# Nanobody swaps at a strand-rich surface of topoisomerase II

The surface this nanobody covered consisted mostly of β-strands and loops, with a little helix. It offered exposed backbone for hydrogen bonding and nonpolar side chains for packing. The target was a gammaproteobacterial topoisomerase II, or possibly one domain of it.

Target sequence: MKQFHFSISLTPQEFKLAYSGSVKHVIVLTDEGSRVQIPVMRLQPFLLPNGVFGRFRLIIDHNNKFVRLERL

Starting nanobody: EVQLVESGGGLVQPGGSLTLSCAASGSILGIYVMAWYRQAPGKKRELVAGIYLRDLIEYADSVKGRFTISRDNAKNSVYLQMNSLRAEDTAVYYCAVLVIIHRGDIHWGQGTLVTVSS

Predicted starting complex, target first:
Amino acid sequence: MKQFHFSISLTPQEFKLAYSGSVKHVIVLTDEGSRVQIPVMRLQPFLLPNGVFGRFRLIIDHNNKFVRLERL
Amino acid sequence: EVQLVESGGGLVQPGGSLTLSCAASGSILGIYVMAWYRQAPGKKRELVAGIYLRDLIEYADSVKGRFTISRDNAKNSVYLQMNSLRAEDTAVYYCAVLVIIHRGDIHWGQGTLVTVSS
């Protein structure tokens, strides 16, 4: 499995726009400098009144399929 | 198109200081993240410091207390003050910006070499 670490800092407005748009993902810049695309639905469990923010770990399988997203 | 220009690298002795700067210019639609990465020979590129919206700042553990990231939004510029430099800080330092969070335009500077050596 592969792991990616990154920070997210989205306002509630930014999250709502990503969630309601025709393209339902956000892009993050990982600690290694990689571009990773995360479906907005995967972030919804972490949404607070002030938005989605903090340190995260993404775990994917060898076929680049989503396994889980963890807030650290 | 966004263009990034890094400056401030050079040769410095252990314990010394340098300030790196990065200016973003061109068609800027909004900067979500401004960050410094570094890559030493034979090592993977790593985040050194990043500034996110709402003044969220992250540092790599290896540089906490020694490096300070700051920004000037009027100039679309980000700075890295590097103090108490060590040989292991030797690397090419790259400025990176993420411009549009939903479309993920990531732009990289050309890199500026920092060499910490006696």

Every structure and effect on binding described here was computed rather than measured. Numbering runs sequentially along each chain, not by an antibody scheme.

The binder used its three variable loops, CDR1 to CDR3, and part of its framework. Each trial swapped binder residues in the best design so far, called the reference, and only improvements were carried forward.

## Trial 1: Glutamine in place of Leu53, tyrosine in place of Arg103

These swaps were predicted to destabilize the complex. In CDR2, the backbone of Leu53 had hydrogen-bonded to target Ser9, while Arg103 in CDR3 had only grazed target Ile27 and Arg35. The variant could not be placed reliably, leaving its contacts unknown.

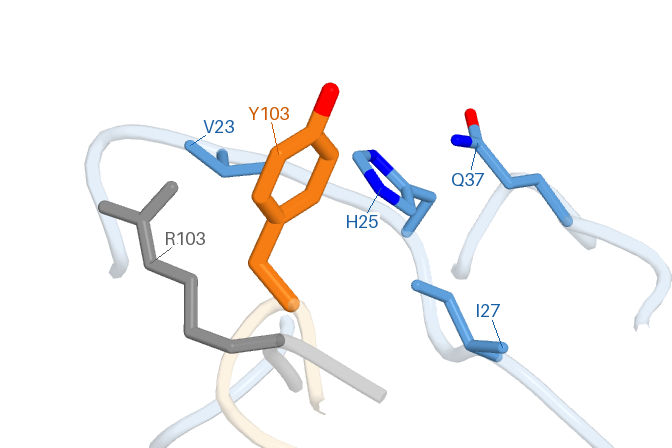
Tyrosine (orange) in place of Arg103 (gray), with target Val23, His25, Ile27 and Gln37 (blue). Each close-up shows one of several predicted models, with close polar atoms joined by dashes; some don't hold up in repeat predictions, and the text doesn't count them.

## Trial 2: Tyrosine in place of Leu56, threonine in place of Glu58

The modelled interaction got weaker. In CDR2, Leu56 had brushed target Ser7, Ile8 and Ser9, and Glu58 had rested against target Arg55. Losing a negative charge beside arginine may have mattered, but no dependable structure emerged to support this.

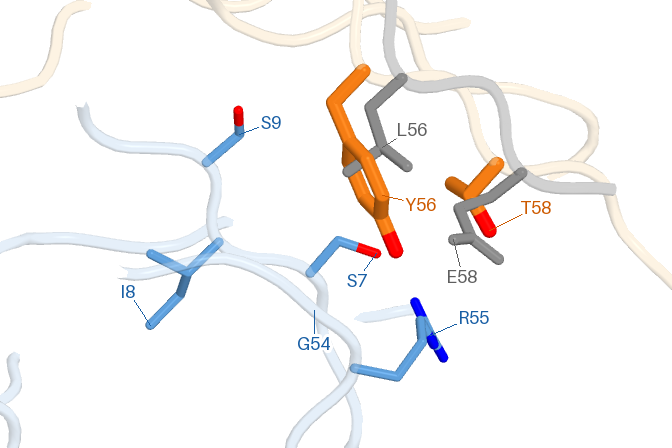
Tyrosine in place of Leu56 and threonine in place of Glu58, with target Ser7, Ser9 and Arg55.

## Trial 3: Asparagine in place of Leu53

This swap was expected to hurt. Leu53 had bonded to target Ser9 through backbone atoms that asparagine also has, yet the binder's placement became uncertain. The old contact alone did not explain the loss.

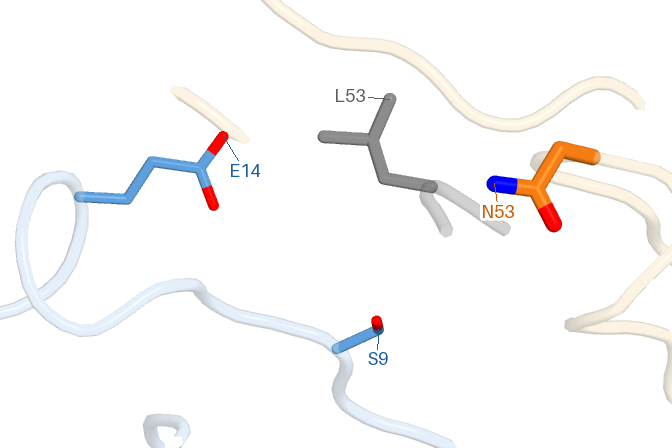
Asparagine in place of Leu53, overlaid on the reference pose, with target Ser9 and Glu14.

## Trial 4: Glycine in place of Tyr32

Predicted binding weakened. In CDR1, Tyr32 had hydrogen-bonded to the backbone of target Ser9 and lain against both Ser9 and Leu10. Glycine has no side chain for either job, a plausible cause, although the new contacts were unresolved.

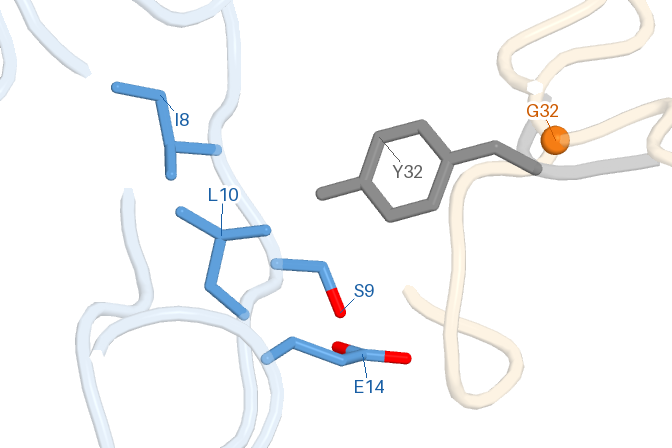
Glycine in place of Tyr32, with target Ile8, Ser9, Leu10 and Glu14.

## Trial 5: Asparagine in place of Arg54, valine in place of Ile101

Together these were expected to hurt. Arg54 in CDR2 had touched target Thr11, and Ile101 in CDR3 had shared a backbone hydrogen bond with target Ile27. Valine could in principle keep that bond, and without a trustworthy pose the cause stayed open.

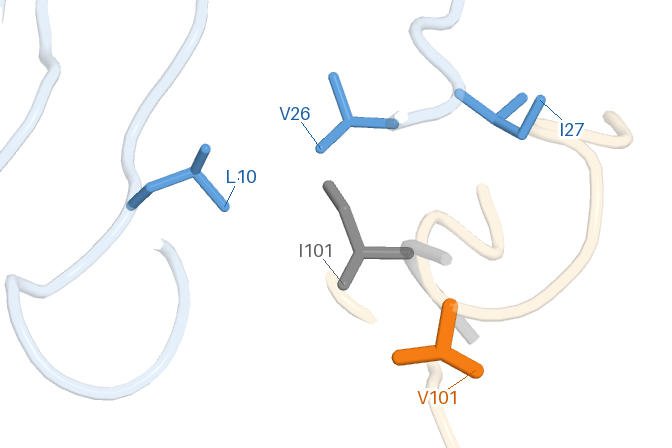
Valine in place of Ile101, overlaid on the reference pose, with target Leu10, Val26 and Ile27.

## Trial 6: Tyrosines in place of Leu98 and His102

The complex was predicted to lose stability. These CDR3 residues had leaned on target Ile27 and Ala18, respectively. Two larger side chains might have crowded those nonpolar spots, though the model could not locate them reliably.

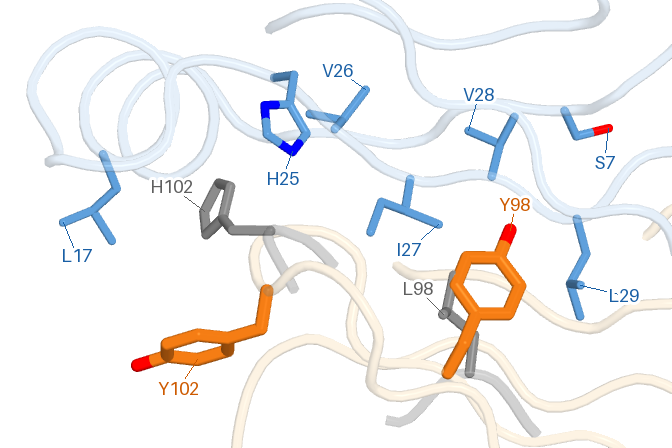
Tyrosines in place of Leu98 and His102, with target Leu17, His25, Ile27 and Leu29.

## Trial 7: Glutamate in place of Arg54, tyrosine in place of Gly104

This pair weakened the modelled interaction. One swap reversed the charge beside target Thr11; the other added a ring where the CDR3 backbone had hydrogen-bonded to target Arg35. Either could have been responsible, and the new arrangement was uncertain.

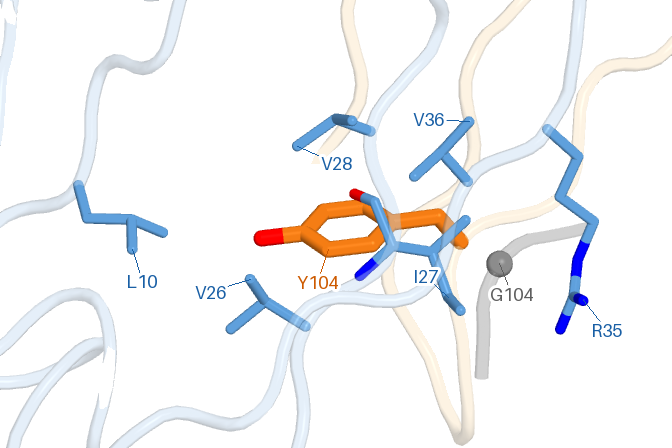
Tyrosine in place of Gly104, overlaid on the reference pose, with target Ile27, Val28 and Arg35.

## Trial 8: Glycine in place of Leu53

The modelled interaction got much stronger, and this variant became the reference. Direct contacts did not explain it: the hydrogen bond to target Ser9 gave way to a faint touch. Since asparagine had fared worse, as had glutamine within a pair, CDR2 may have settled best with a flexible residue lacking a side chain.

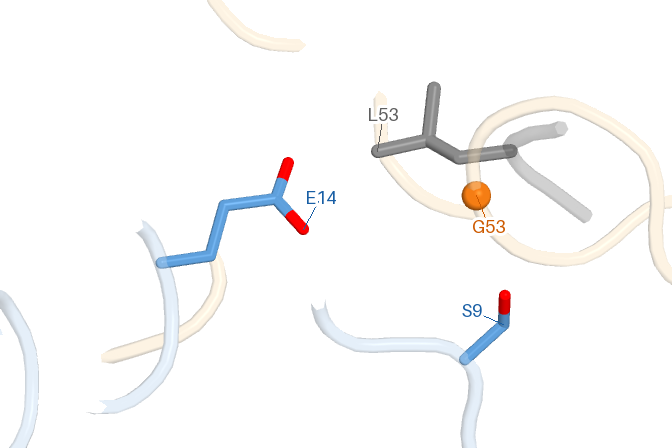
Glycine in place of Leu53, with target Ser9 and Glu14.

## Trial 9: Asparagine in place of Ile100, phenylalanine in place of His102

These CDR3 swaps were expected to help, and both were kept. Neither residue at position 100 held a steady target contact. Phe102, like the reference's histidine, sat against target Leu17 and Ala18 and bonded through its backbone to target His25, while binder Ile101 lost contact with target Leu10. A less polar ring may have suited leucine and alanine, but its contribution was not isolated.

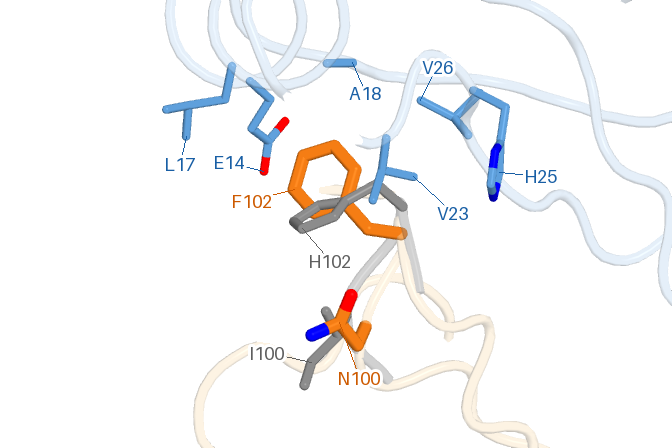
Asparagine in place of Ile100 and phenylalanine in place of His102, with target Leu17, Ala18 and His25.

## Trial 10: Asparagine in place of Tyr52, methionine in place of Ile106

The prediction was a far less stable complex, with the binder in a different pose. Tyr52 in CDR2 had covered target Ser7, whereas Asn52 hydrogen-bonded to the backbone of target Pro45 and Leu47 and touched target Leu48. Ile106 in CDR3 had pressed against target Leu29 and Arg35, but Met106 found no steady partner. One or both original residues probably helped hold the binder in position.

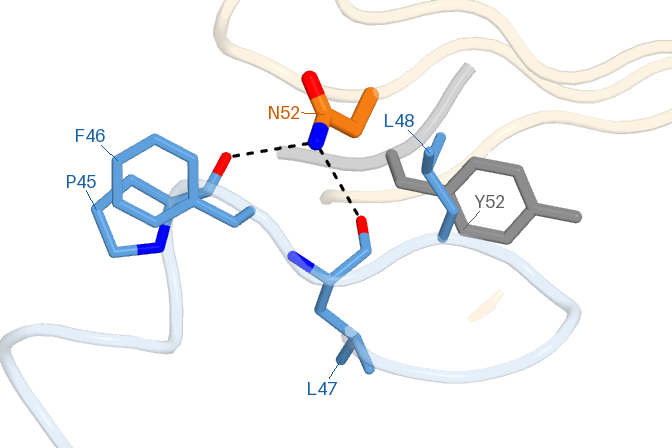
Asparagine in place of Tyr52, with the old binder overlaid on the new pose and target Pro45, Phe46, Leu47 and Leu48.

## Trial 11: Serine in place of Leu29, methionine in place of Val33

These CDR1 swaps were predicted to stabilize the complex and entered the reference. Binder position 29 had no lasting target contact before or after. Val33 had scarcely reached the target's own Leu29, whereas the longer, nonpolar Met33 packed against it, a possible source of the gain.

Elsewhere, binder Ile101, Phe102 and Trp108 gained contacts with target Leu10, Val26 and Leu29, respectively. Binder Tyr32 lost its packing against target Ser9 and Leu10, and binder Leu98 loosened from target Ile27.

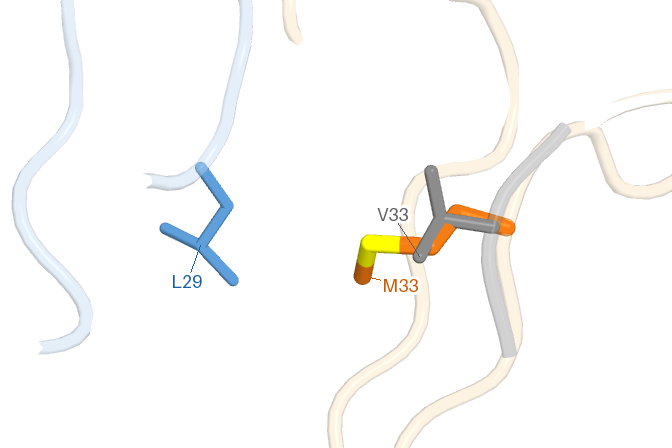
Methionine in place of Val33, with target Leu29.

## Trial 12: Serine in place of Glu58, phenylalanine in place of Leu98

This combination was expected to hurt. Phe98 spread across target Ile27, Val28 and Leu29, where leucine had only grazed Ile27. Ser58, however, merely brushed target Ser7 and Arg55, giving up glutamate's closer contact with that arginine. Lost charge attraction would fit trial 2 as well, although neither trial changed Glu58 alone.

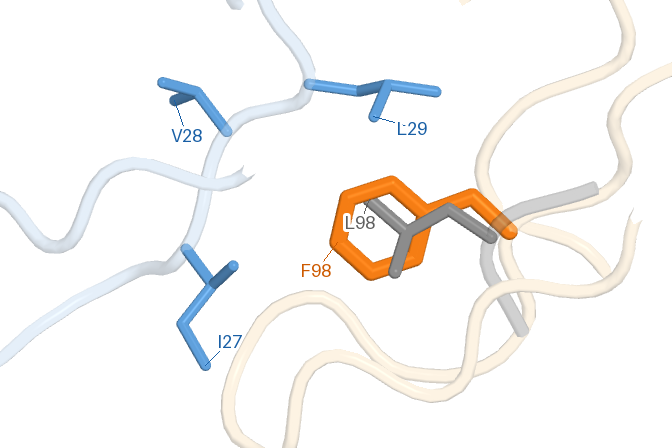
Phenylalanine in place of Leu98, with target Ile27, Val28 and Leu29.

## Trial 13: Proline in place of Arg103, threonine in place of Ile106

The modelled interaction got much weaker, and no reliable pose remained. Arg103 had only skimmed target Ile27 and Arg35, but proline could have distorted CDR3. Threonine also introduced a smaller, polar side chain where Ile106 had lain against target Leu29 and Arg35.

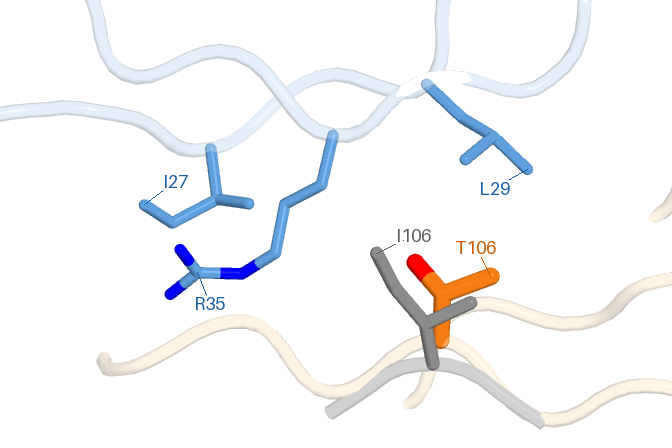
Threonine in place of Ile106, overlaid on the reference pose, with target Ile27, Leu29 and Arg35.

## Trial 14: Isoleucine in place of Met33, tryptophan in place of Arg103

These swaps were predicted to destabilize the complex. Ile33 still met target Leu29, and Trp103 traded arginine's faint contacts for packing against target Val23. Binder Leu98 regained target Ile27, and the backbones of binder Phe102 and Gly104 bonded to target His25 and Arg35, respectively. Binder Trp108 lost contact with target Leu29, which may have mattered, but the contacts offered no clear explanation.

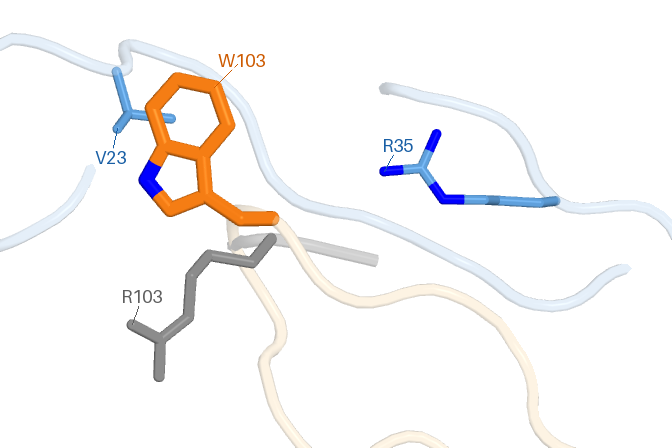
Tryptophan in place of Arg103, with target Val23 and Arg35.

## Trial 15: Glutamate in place of Tyr52, tyrosine in place of Leu56

This CDR2 pair was expected to hurt greatly. Tyr52 and Leu56 had rested on target Ser7 and Ser9, respectively. Exchanging a ring for a charge, or adding bulk nearby, may have spoiled the fit along that strand; the new contacts could not be established.

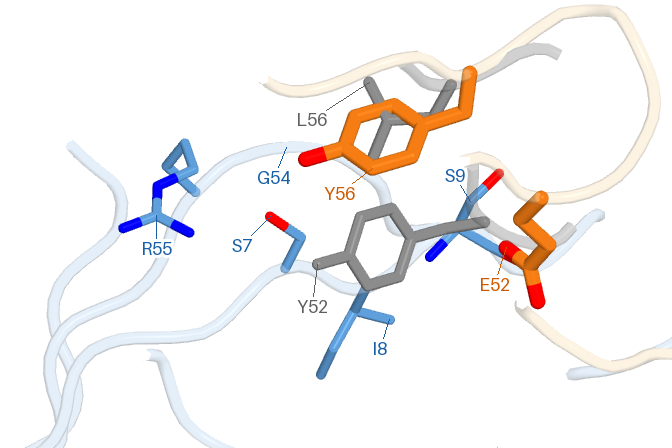
Glutamate in place of Tyr52 and tyrosine in place of Leu56, overlaid on the reference pose, with target Ser7, Ser9 and Arg55.

## Trial 16: Arginines in place of Tyr52 and Gly104

Predicted binding fell sharply, and the binder's position became uncertain. Long, charged side chains replaced the ring against target Ser7 and the glycine lightly touching target Ile27 and Arg35. All three replacements of Tyr52 had accompanied large losses, suggesting that its ring mattered, though each came with a second swap.

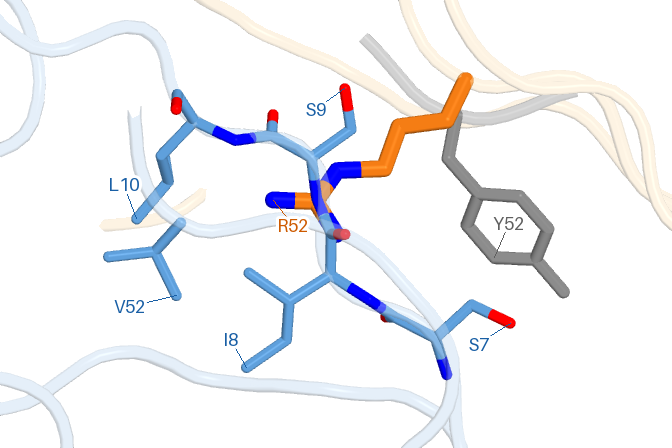
Arginine in place of Tyr52, overlaid on the reference pose, with target Ser7, Ile8, Ser9 and Leu10.

## The best-ranked design

The reference from trial 11 ranked highest, with a confidently modelled interface and far stronger predicted binding than the start. It carried Ser29, Met33, Gly53, Asn100 and Phe102.

Final nanobody: EVQLVESGGGLVQPGGSLTLSCAASGSISGIYMMAWYRQAPGKKRELVAGIYGRDLIEYADSVKGRFTISRDNAKNSVYLQMNSLRAEDTAVYYCAVLVNIFRGDIHWGQGTLVTVSS

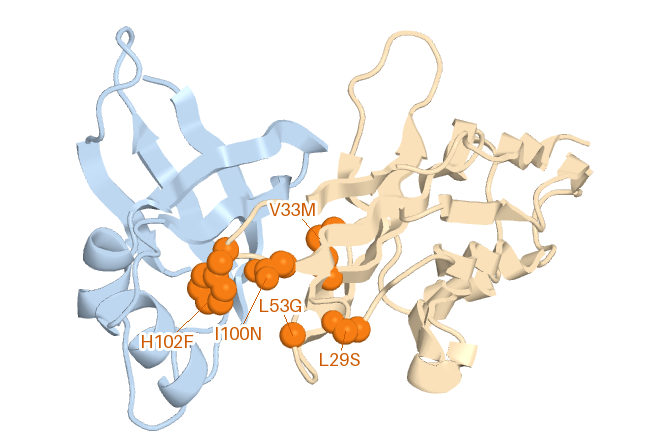
The final complex, with the target pale blue, the binder pale orange and side chains differing from the start as orange spheres.

## What the predictions favored

The predictions favored nonpolar and aromatic side chains around target Leu29, supplied by binder Met33, Ile106 and the framework's Tyr37 and Trp108. In CDR3, aliphatic Ile101 covered target Leu10 and Val26, and aromatic Phe102 covered target Ala18, Val23 and Val26. Binder Tyr32, Tyr37, Leu47 and Ile101 hydrogen-bonded to the target backbone at Ser9, Thr30, Asp31 and Ile27, respectively, although the framework positions were never varied.

Single swaps gave the clearest lessons for the binder: glycine was preferred over leucine or asparagine at position 53, and tyrosine over glycine at 32. Paired swaps more tentatively favored a ring at 52, leucine at 56, an acid at 58 facing target Arg55, and isoleucine at 106. They argued against rings at 98, bulk at 104 and replacing Arg103. Extra contacts alone did not ensure stronger predicted binding.